A nanobody against a bacterial lyase

A tryptophan on one helix of this bacterial lyase offers a binder a broad aromatic face to lean on. Beside it lie a pair of glutamates and, farther along the mostly helical site, a greasy patch around a second tryptophan. The structures and binding effects described here are a computer model's best guesses, and none has been measured.

Target sequence: MIKLAHERRLLSTFGFLNAIIGGDVSLAGGASANDNLRRLIALMRDNEVANRDWATMLLSQQSIDTPEVREALLNAMSDMEEIVRAEALLGLAQRDPELALPWAIVALSGDSVSLPVFEAATLIADVALVEHIRPWIEASSGAWVDKFAREAMKACRSGKLTS

Starting nanobody: QVQLVESGGGLVQAGGSLRLSCAASGSTFVVYASGWYRQAPGKERELVAAINRVGTTIYADSVKGRFTISRDNAKNTVYLQMNSLKPEDTAVYYCNFEIKILELLSPRYYNYWGKGTPVTVSS

A model of the two together, with the target as the first chain:
Amino acid sequence: MIKLAHERRLLSTFGFLNAIIGGDVSLAGGASANDNLRRLIALMRDNEVANRDWATMLLSQQSIDTPEVREALLNAMSDMEEIVRAEALLGLAQRDPELALPWAIVALSGDSVSLPVFEAATLIADVALVEHIRPWIEASSGAWVDKFAREAMKACRSGKLTS
Amino acid sequence: QVQLVESGGGLVQAGGSLRLSCAASGSTFVVYASGWYRQAPGKERELVAAINRVGTTIYADSVKGRFTISRDNAKNTVYLQMNSLKPEDTAVYYCNFEIKILELLSPRYYNYWGKGTPVTVSS
Repeated sequence: MIKLAHERRLLSTFGFLNAIIGGDVSLAGGASANDNLRRLIALMRDNEVANRDWATMLLSQQSIDTPEVREALLNAMSDMEEIVRAEALLGLAQRDPELALPWAIVALSGDSVSLPVFEAATLIADVALVEHIRPWIEASSGAWVDKFAREAMKACRSGKLTS
Repeated sequence: QVQLVESGGGLVQAGGSLRLSCAASGSTFVVYASGWYRQAPGKERELVAAINRVGTTIYADSVKGRFTISRDNAKNTVYLQMNSLKPEDTAVYYCNFEIKILELLSPRYYNYWGKGTPVTVSS
């Protein structure tokens, strides 16, 4: 079988991710966007954690909100790496805070919590998260991430994004 | 590698305004958070303001209401608008970016610092 891209070299994984960041590869609109989106989603299941992490972050931060994208982000919530789950959680929270809420509780109950989890908590802005954020603030002495965790807790107490 | 270049510092009279800029360039990267620190002579470096990917901002109490942090993600640039400047704002201002770098093929976050831009506020 010959596809239109068969006679053109496919970008390497690095080249593909680089082109998405630089805006040279589109995930929405245009003739190749669906193929590009499917390729990115496939990388979320790659053997290399770095590829899964980058692919999840890039998909998560797109404005695209379709059932396929939501399913991909939901599947990434089962990744063995906390860093991948955190990016998927942020992507879910950006699309549907109510859907993301139970996943945020699970993430905040883990052994470690990375920056995207607090970003997601801020967007969810639900009082149910306050007790789950509190241990991360009380255990710290003013690190950068701890200040953003405090702001996430403020958002959850008030039910809106704070500054 | 990634380089951070601050600009916009200088000498200004009390009550005046300055706008600091910091642009990150180099390797392919994505910005997770960015902000400004300052260090006055004989004092420890302190956080002034920071902003993350979802637009949450942090300010030191001493600058709230006078300083505003903002960013332009397309340009990987962070700004600090400093109004109603006081002599106690005199310091070297440093930008800091927390990023991931694609060329390292690493899921790690990296923190990069600018070289600093001096701000002097005279009475």

Numbering runs sequentially along each chain, without an antibody scheme, and mutations always refer to the binder. At the start, binder A33, Y37, A50 and N96 surround target W144, CDR2 meets the glutamates, target E87 and E119, and CDR3 covers the patch around target W54.

The first mutant is E98Y+K100N+Y109I, all in CDR3. E98 grazes target L115 and W144, K100 forms a salt bridge with target D53, and Y109 rests on target L115. Predicted affinity decreases sharply. The nanobody docks differently, with Y98 on target M57 and L58, I109 on target Q61, and N100 without a steady partner. Losing the salt bridge may help unseat it.

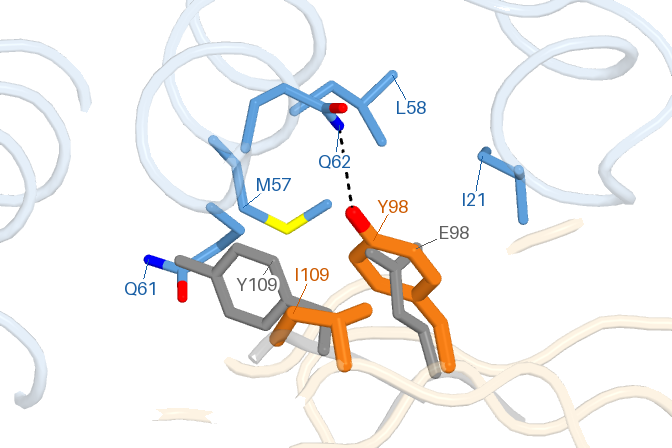
E98Y and Y109I near target M57, L58 and Q61, with the old binder laid onto the new pose, old side chains gray, new ones orange and target residues blue. Here and below, any dashes link polar atoms that lie close in one sampled model; the description keeps to bonds found in a majority of the models.

R53Y+T57Q+K100G replaces CDR2's R53, which pairs with target E87 and E119, along with T57, which brushes target E151 and S163, and K100. The mutant is far less likely to bind, by the model. No reliable pose emerges, plausibly because both positive charges that meet the target's acids are gone.

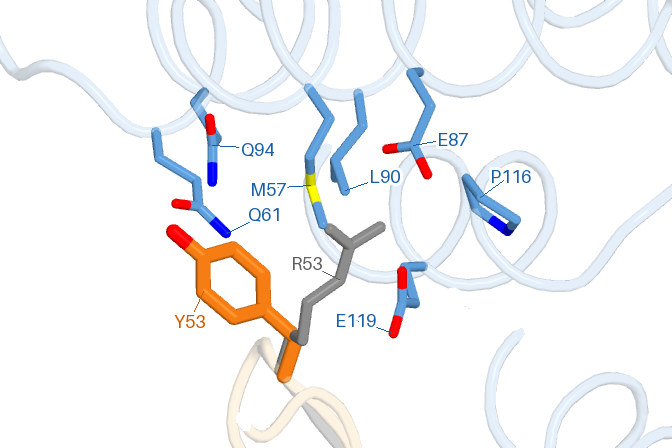
R53Y with target E87, L90 and E119.

E98L+I101D alters two peripheral CDR3 residues, E98 and I101, the latter just reaching target W54. The modelled interface deteriorates badly. L98 only grazes target L115 and D101 only grazes target W54, so the contacts do not explain the drop.

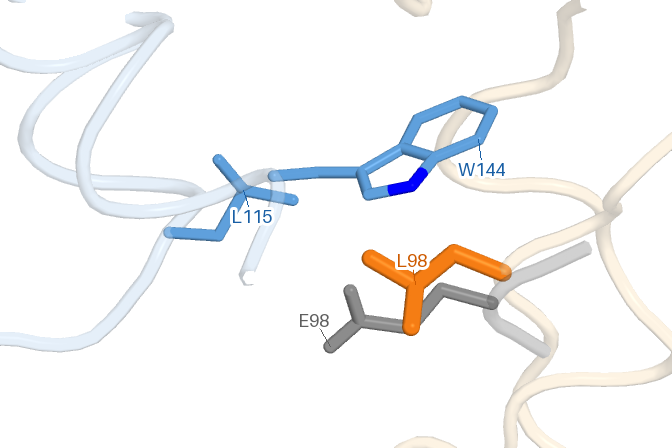
E98L with target L115 and W144.

E98L+P107T combines that leucine with a change to P107, a CDR3 residue lying against target D53 and I83. It is predicted to bind worse. In a different pose, L98 brushes target Q61 and T107 has no consistent contact. Removing proline may loosen the loop, but neither mutation is isolated.

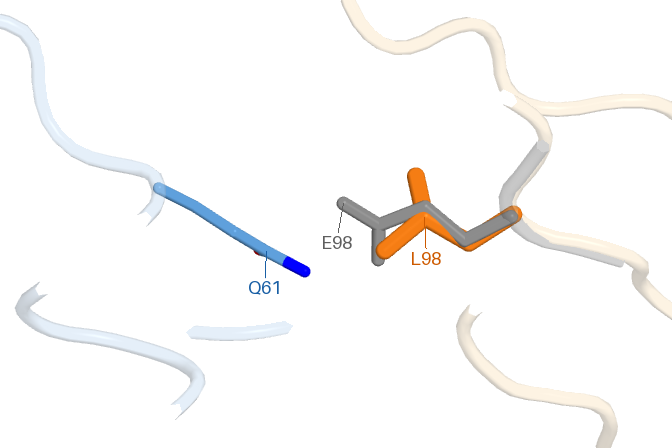
E98L near target Q61, with the old binder laid onto the new pose.

N52F+R53Y+L102F installs three aromatic rings. N52 in CDR2 touches target F148, R53 holds the glutamates, and L102 in CDR3 sits among target F14, L17, N18 and W54. The combination is predicted to diminish binding. F52 adds target K147 and E151, F102 adds target I21, and Y53 lies on target L90 and E119. The extra packing apparently cannot repay the lost salt bridges.

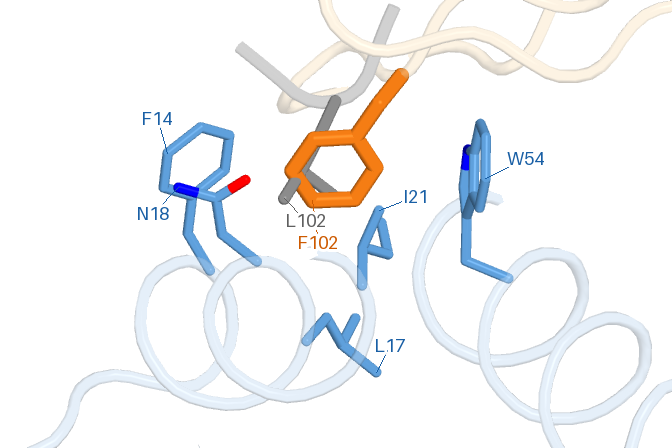
L102F with target F14, L17, N18, I21 and W54.

A50I+R53Y+L102H changes R53 and L102 together with A50, a small CDR2 residue against target W144. Predicted affinity decreases steeply. I50 extends to target K147 and F148, and H102 hydrogen-bonds to target N18 while binder T28 loses that bond. Y53 turns to target Q61 and L90, again depriving the glutamates of their positive partner, a likely cost.

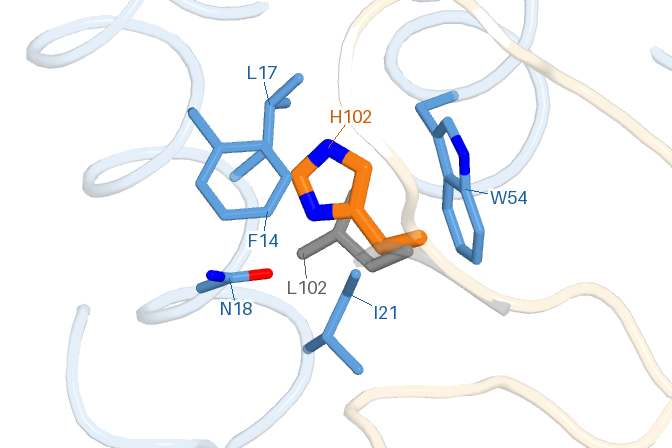
L102H with target F14, L17, N18, I21 and W54.

T56R+I58L concerns two CDR2 residues that lie on target F148 and E151, with I58 also touching target K147. This pair is predicted to bind much worse. The model cannot place the nanobody with confidence. Compact, beta-branched side chains may suit this helix face, though either mutation could be responsible.

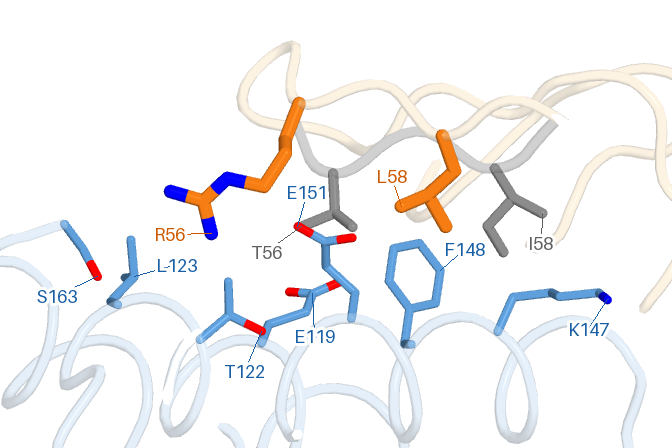
T56R and I58L with target K147, F148 and E151.

Y32R+L102I+P107F changes L102, P107 and CDR1's Y32, which hydrogen-bonds to target E87. The modelled interface deteriorates greatly. I102 adds target I21 and F107 adds target V49 and A50, but R32 settles on target L115 without pairing with the glutamate. The missing hydrogen bond may outweigh the added packing.

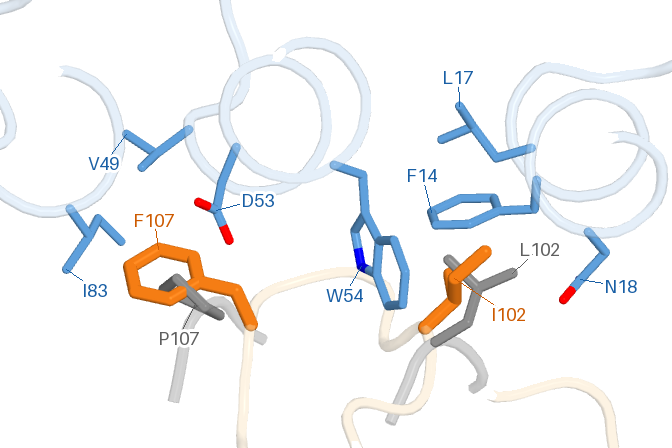
L102I and P107F with target F14, L17, V49, D53, W54 and I83.

In R53N+P107I, the glutamate-binding arginine and the proline on target D53 and I83 are replaced. By the model, binding becomes much less likely. I107 reaches target V49 and A50 but leaves I83, and N53 makes only a backbone hydrogen bond with target E119. A short, neutral amide is probably a poor partner for two acids.

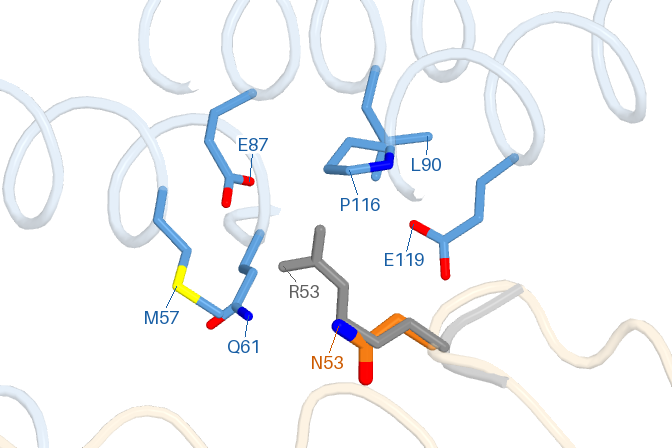
R53N with target E87 and E119.

Y32F+Y109H removes the hydroxyl from Y32, the partner of target E87, and replaces Y109 on target L115. Predicted affinity decreases. F32 moves to target M57 and H109 finds no lasting contact. The lost hydrogen bond, the lost packing or both could account for it.

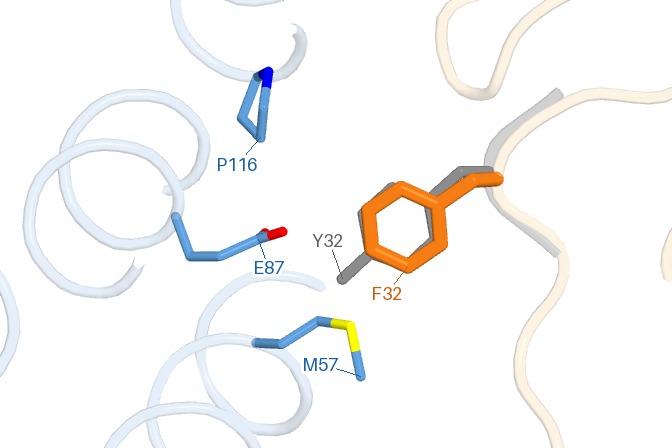
Y32F with target M57, E87 and P116.

V54I+S106D+P107T changes P107, CDR2's V54, which touches target E119 and L123, and CDR3's S106, which has a backbone hydrogen bond with target W54. The modelled interface improves, making this the best design so far and the base for further mutants. I54 adds target T122, D106 keeps the backbone bond, and T107 adds target V49 and A50 while retaining D53 and I83. Fuller packing with the salt bridges intact is a plausible reason.

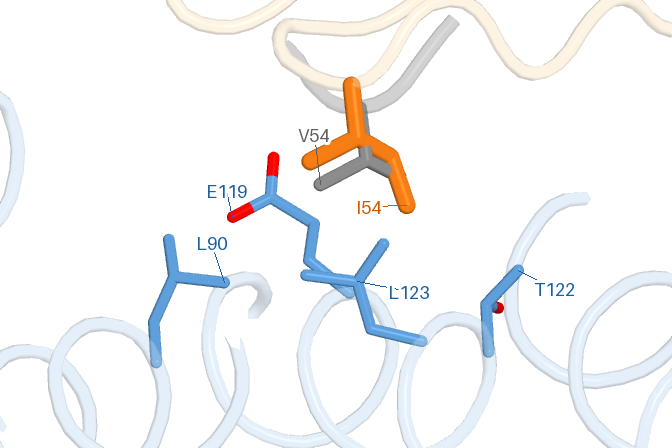
V54I with target E119, T122 and L123.

R53K+K100M+D106T replaces both salt-bridging residues and D106, the partner of target W54. It is predicted to diminish binding severely. K53 still pairs with both glutamates, but M100 lies on target W54 and M57 with no charge for target D53. T106 loses the backbone bond, and binder T28 and Y32 lose their hydrogen bonds. Keeping the charge at position 53 seems insufficient amid these losses.

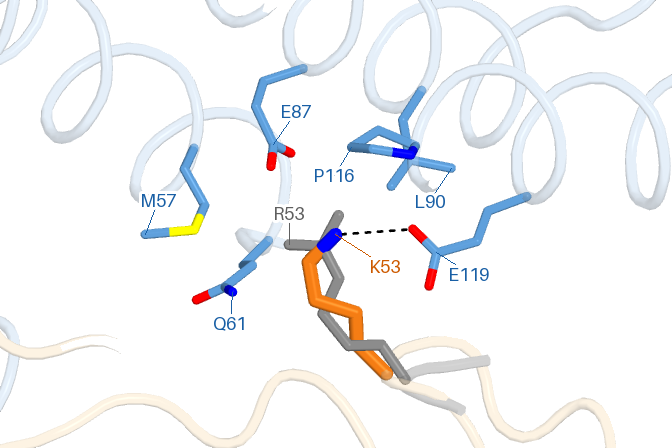
R53K with target E87 and E119.

I58M+K100N+I101V alters I58 on the helix bearing target F148, K100 at target D53, and the lightly engaged I101. The mutant is predicted to bind far worse. The pose shifts, carrying M58 to target F14, L17 and W54, while N100 and V101 make no steady contact. Both I58 and K100 may help hold the nanobody in register.

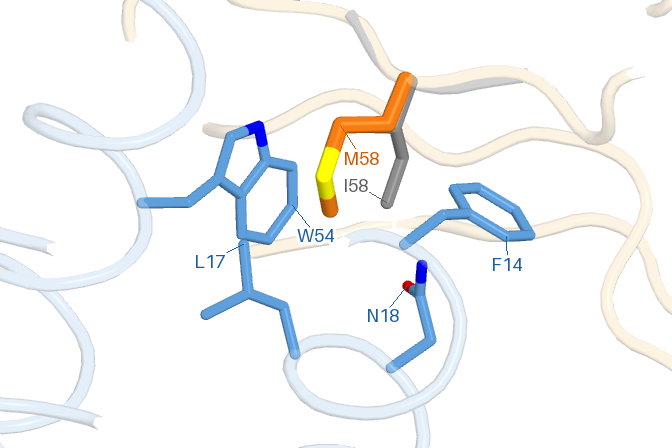
I58M near target F14, L17 and W54, with the old binder laid onto the new pose.

Y32R+L102F replaces the tyrosine at target E87 and the leucine in the greasy patch. The model rates it less likely to bind. F102 keeps the leucine's contacts and adds target I21, while R32 again rests on target L115. The lost bond to target E87 is a reasonable suspect, although the larger ring is not cleared.

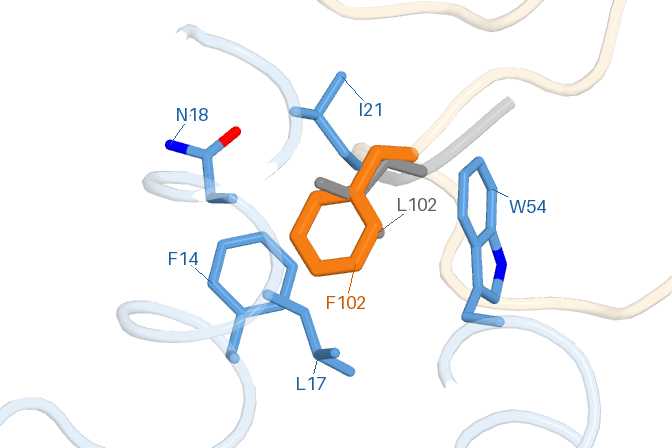
L102F with target F14, L17, N18, I21 and W54.

I54V+D106S restores two starting residues, replacing I54 on target E119, T122 and L123, and D106 at target W54. Predicted affinity is essentially unchanged, and the best design so far keeps I54 and D106. V54 gives up target T122, and S106 only skims target A50 and W54. Since this mutant differs from the start only by P107T, the threonine probably supplies most of the earlier gain.

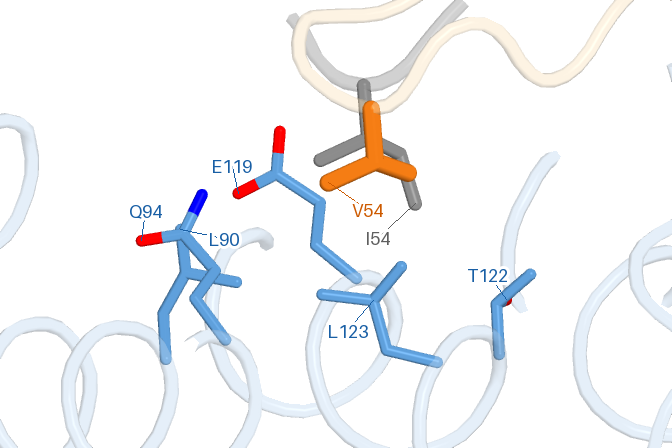
I54V with target E119, T122 and L123.

E98L+I101D is now applied to the best design so far, where E98 brushes target L115 and I101 brushes target W54. Here the pair is predicted to boost binding, and both mutations are kept. L98 packs against target W144, binder N111 gains a hydrogen bond to that tryptophan, and D101 stays peripheral. Leucine suits an aromatic face, but the same pair fared badly in the starting design, so the benefit seems to depend on context, perhaps the loop shape with T107.

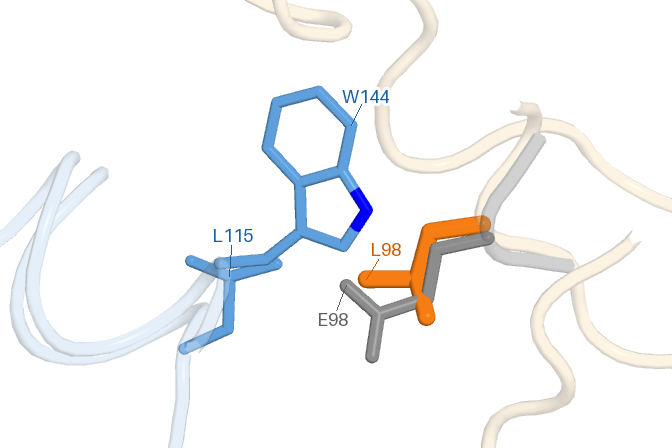
E98L with target L115 and W144.

T28N+Y32I+L98Y changes CDR1's T28, which hydrogen-bonds to target N18 and touches I21, along with Y32 at target E87 and L98 on target W144. The modelled interface deteriorates. Y98 covers target L115 and W144, and binder Y109 picks up a bond to target E87, but N28 and I32 make only glancing contacts. The weakened hold of CDR1 is a likely cause.

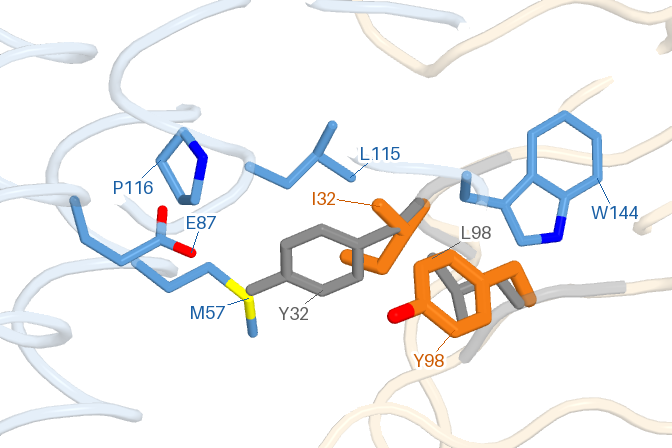
Y32I and L98Y with target M57, E87, L115 and W144.

The best design overall carries V54I+E98L+I101D+S106D+P107T. It has a confidently modelled interface and is predicted to bind far better than the start.

Final nanobody: QVQLVESGGGLVQAGGSLRLSCAASGSTFVVYASGWYRQAPGKERELVAAINRIGTTIYADSVKGRFTISRDNAKNTVYLQMNSLKPEDTAVYYCNFLIKDLELLDTRYYNYWGKGTPVTVSS

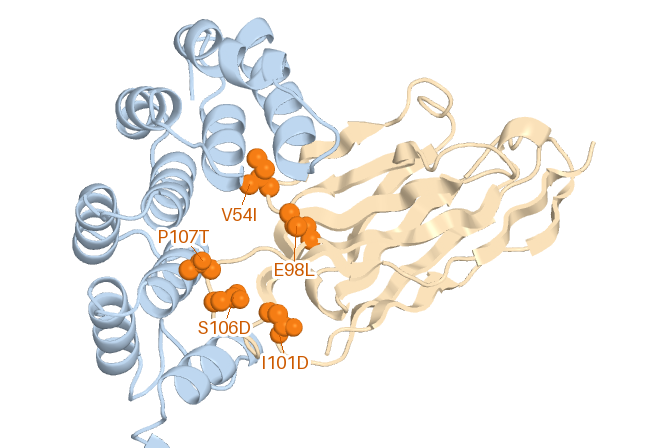
The final complex, with the target pale blue, the binder pale orange and side chains that differ from the start as orange spheres.

For this target, the predictions favor positive charges facing its acids: binder R53 for target E87 and E119, and binder K100 for target D53. They also favor binder Y32 and T28 as hydrogen-bond partners for target E87 and N18. Every mutant replacing one of these fares worse in the model, though always alongside other mutations.

Elsewhere, the predictions favor modestly sized side chains: binder L102 in the patch around target F14 and W54, T56 and I58 on target F148, valine or isoleucine at binder position 54, and T107 against target V49, A50, D53 and I83. Target W144 is best served by binder A33, Y37, A50, N96 and N111, joined by L98 in the company of D101 and the other retained mutations. What to avoid, by the model, is trading salt bridges or hydrogen bonds for bulk, or assuming that a CDR3 mutation behaves alike in every background.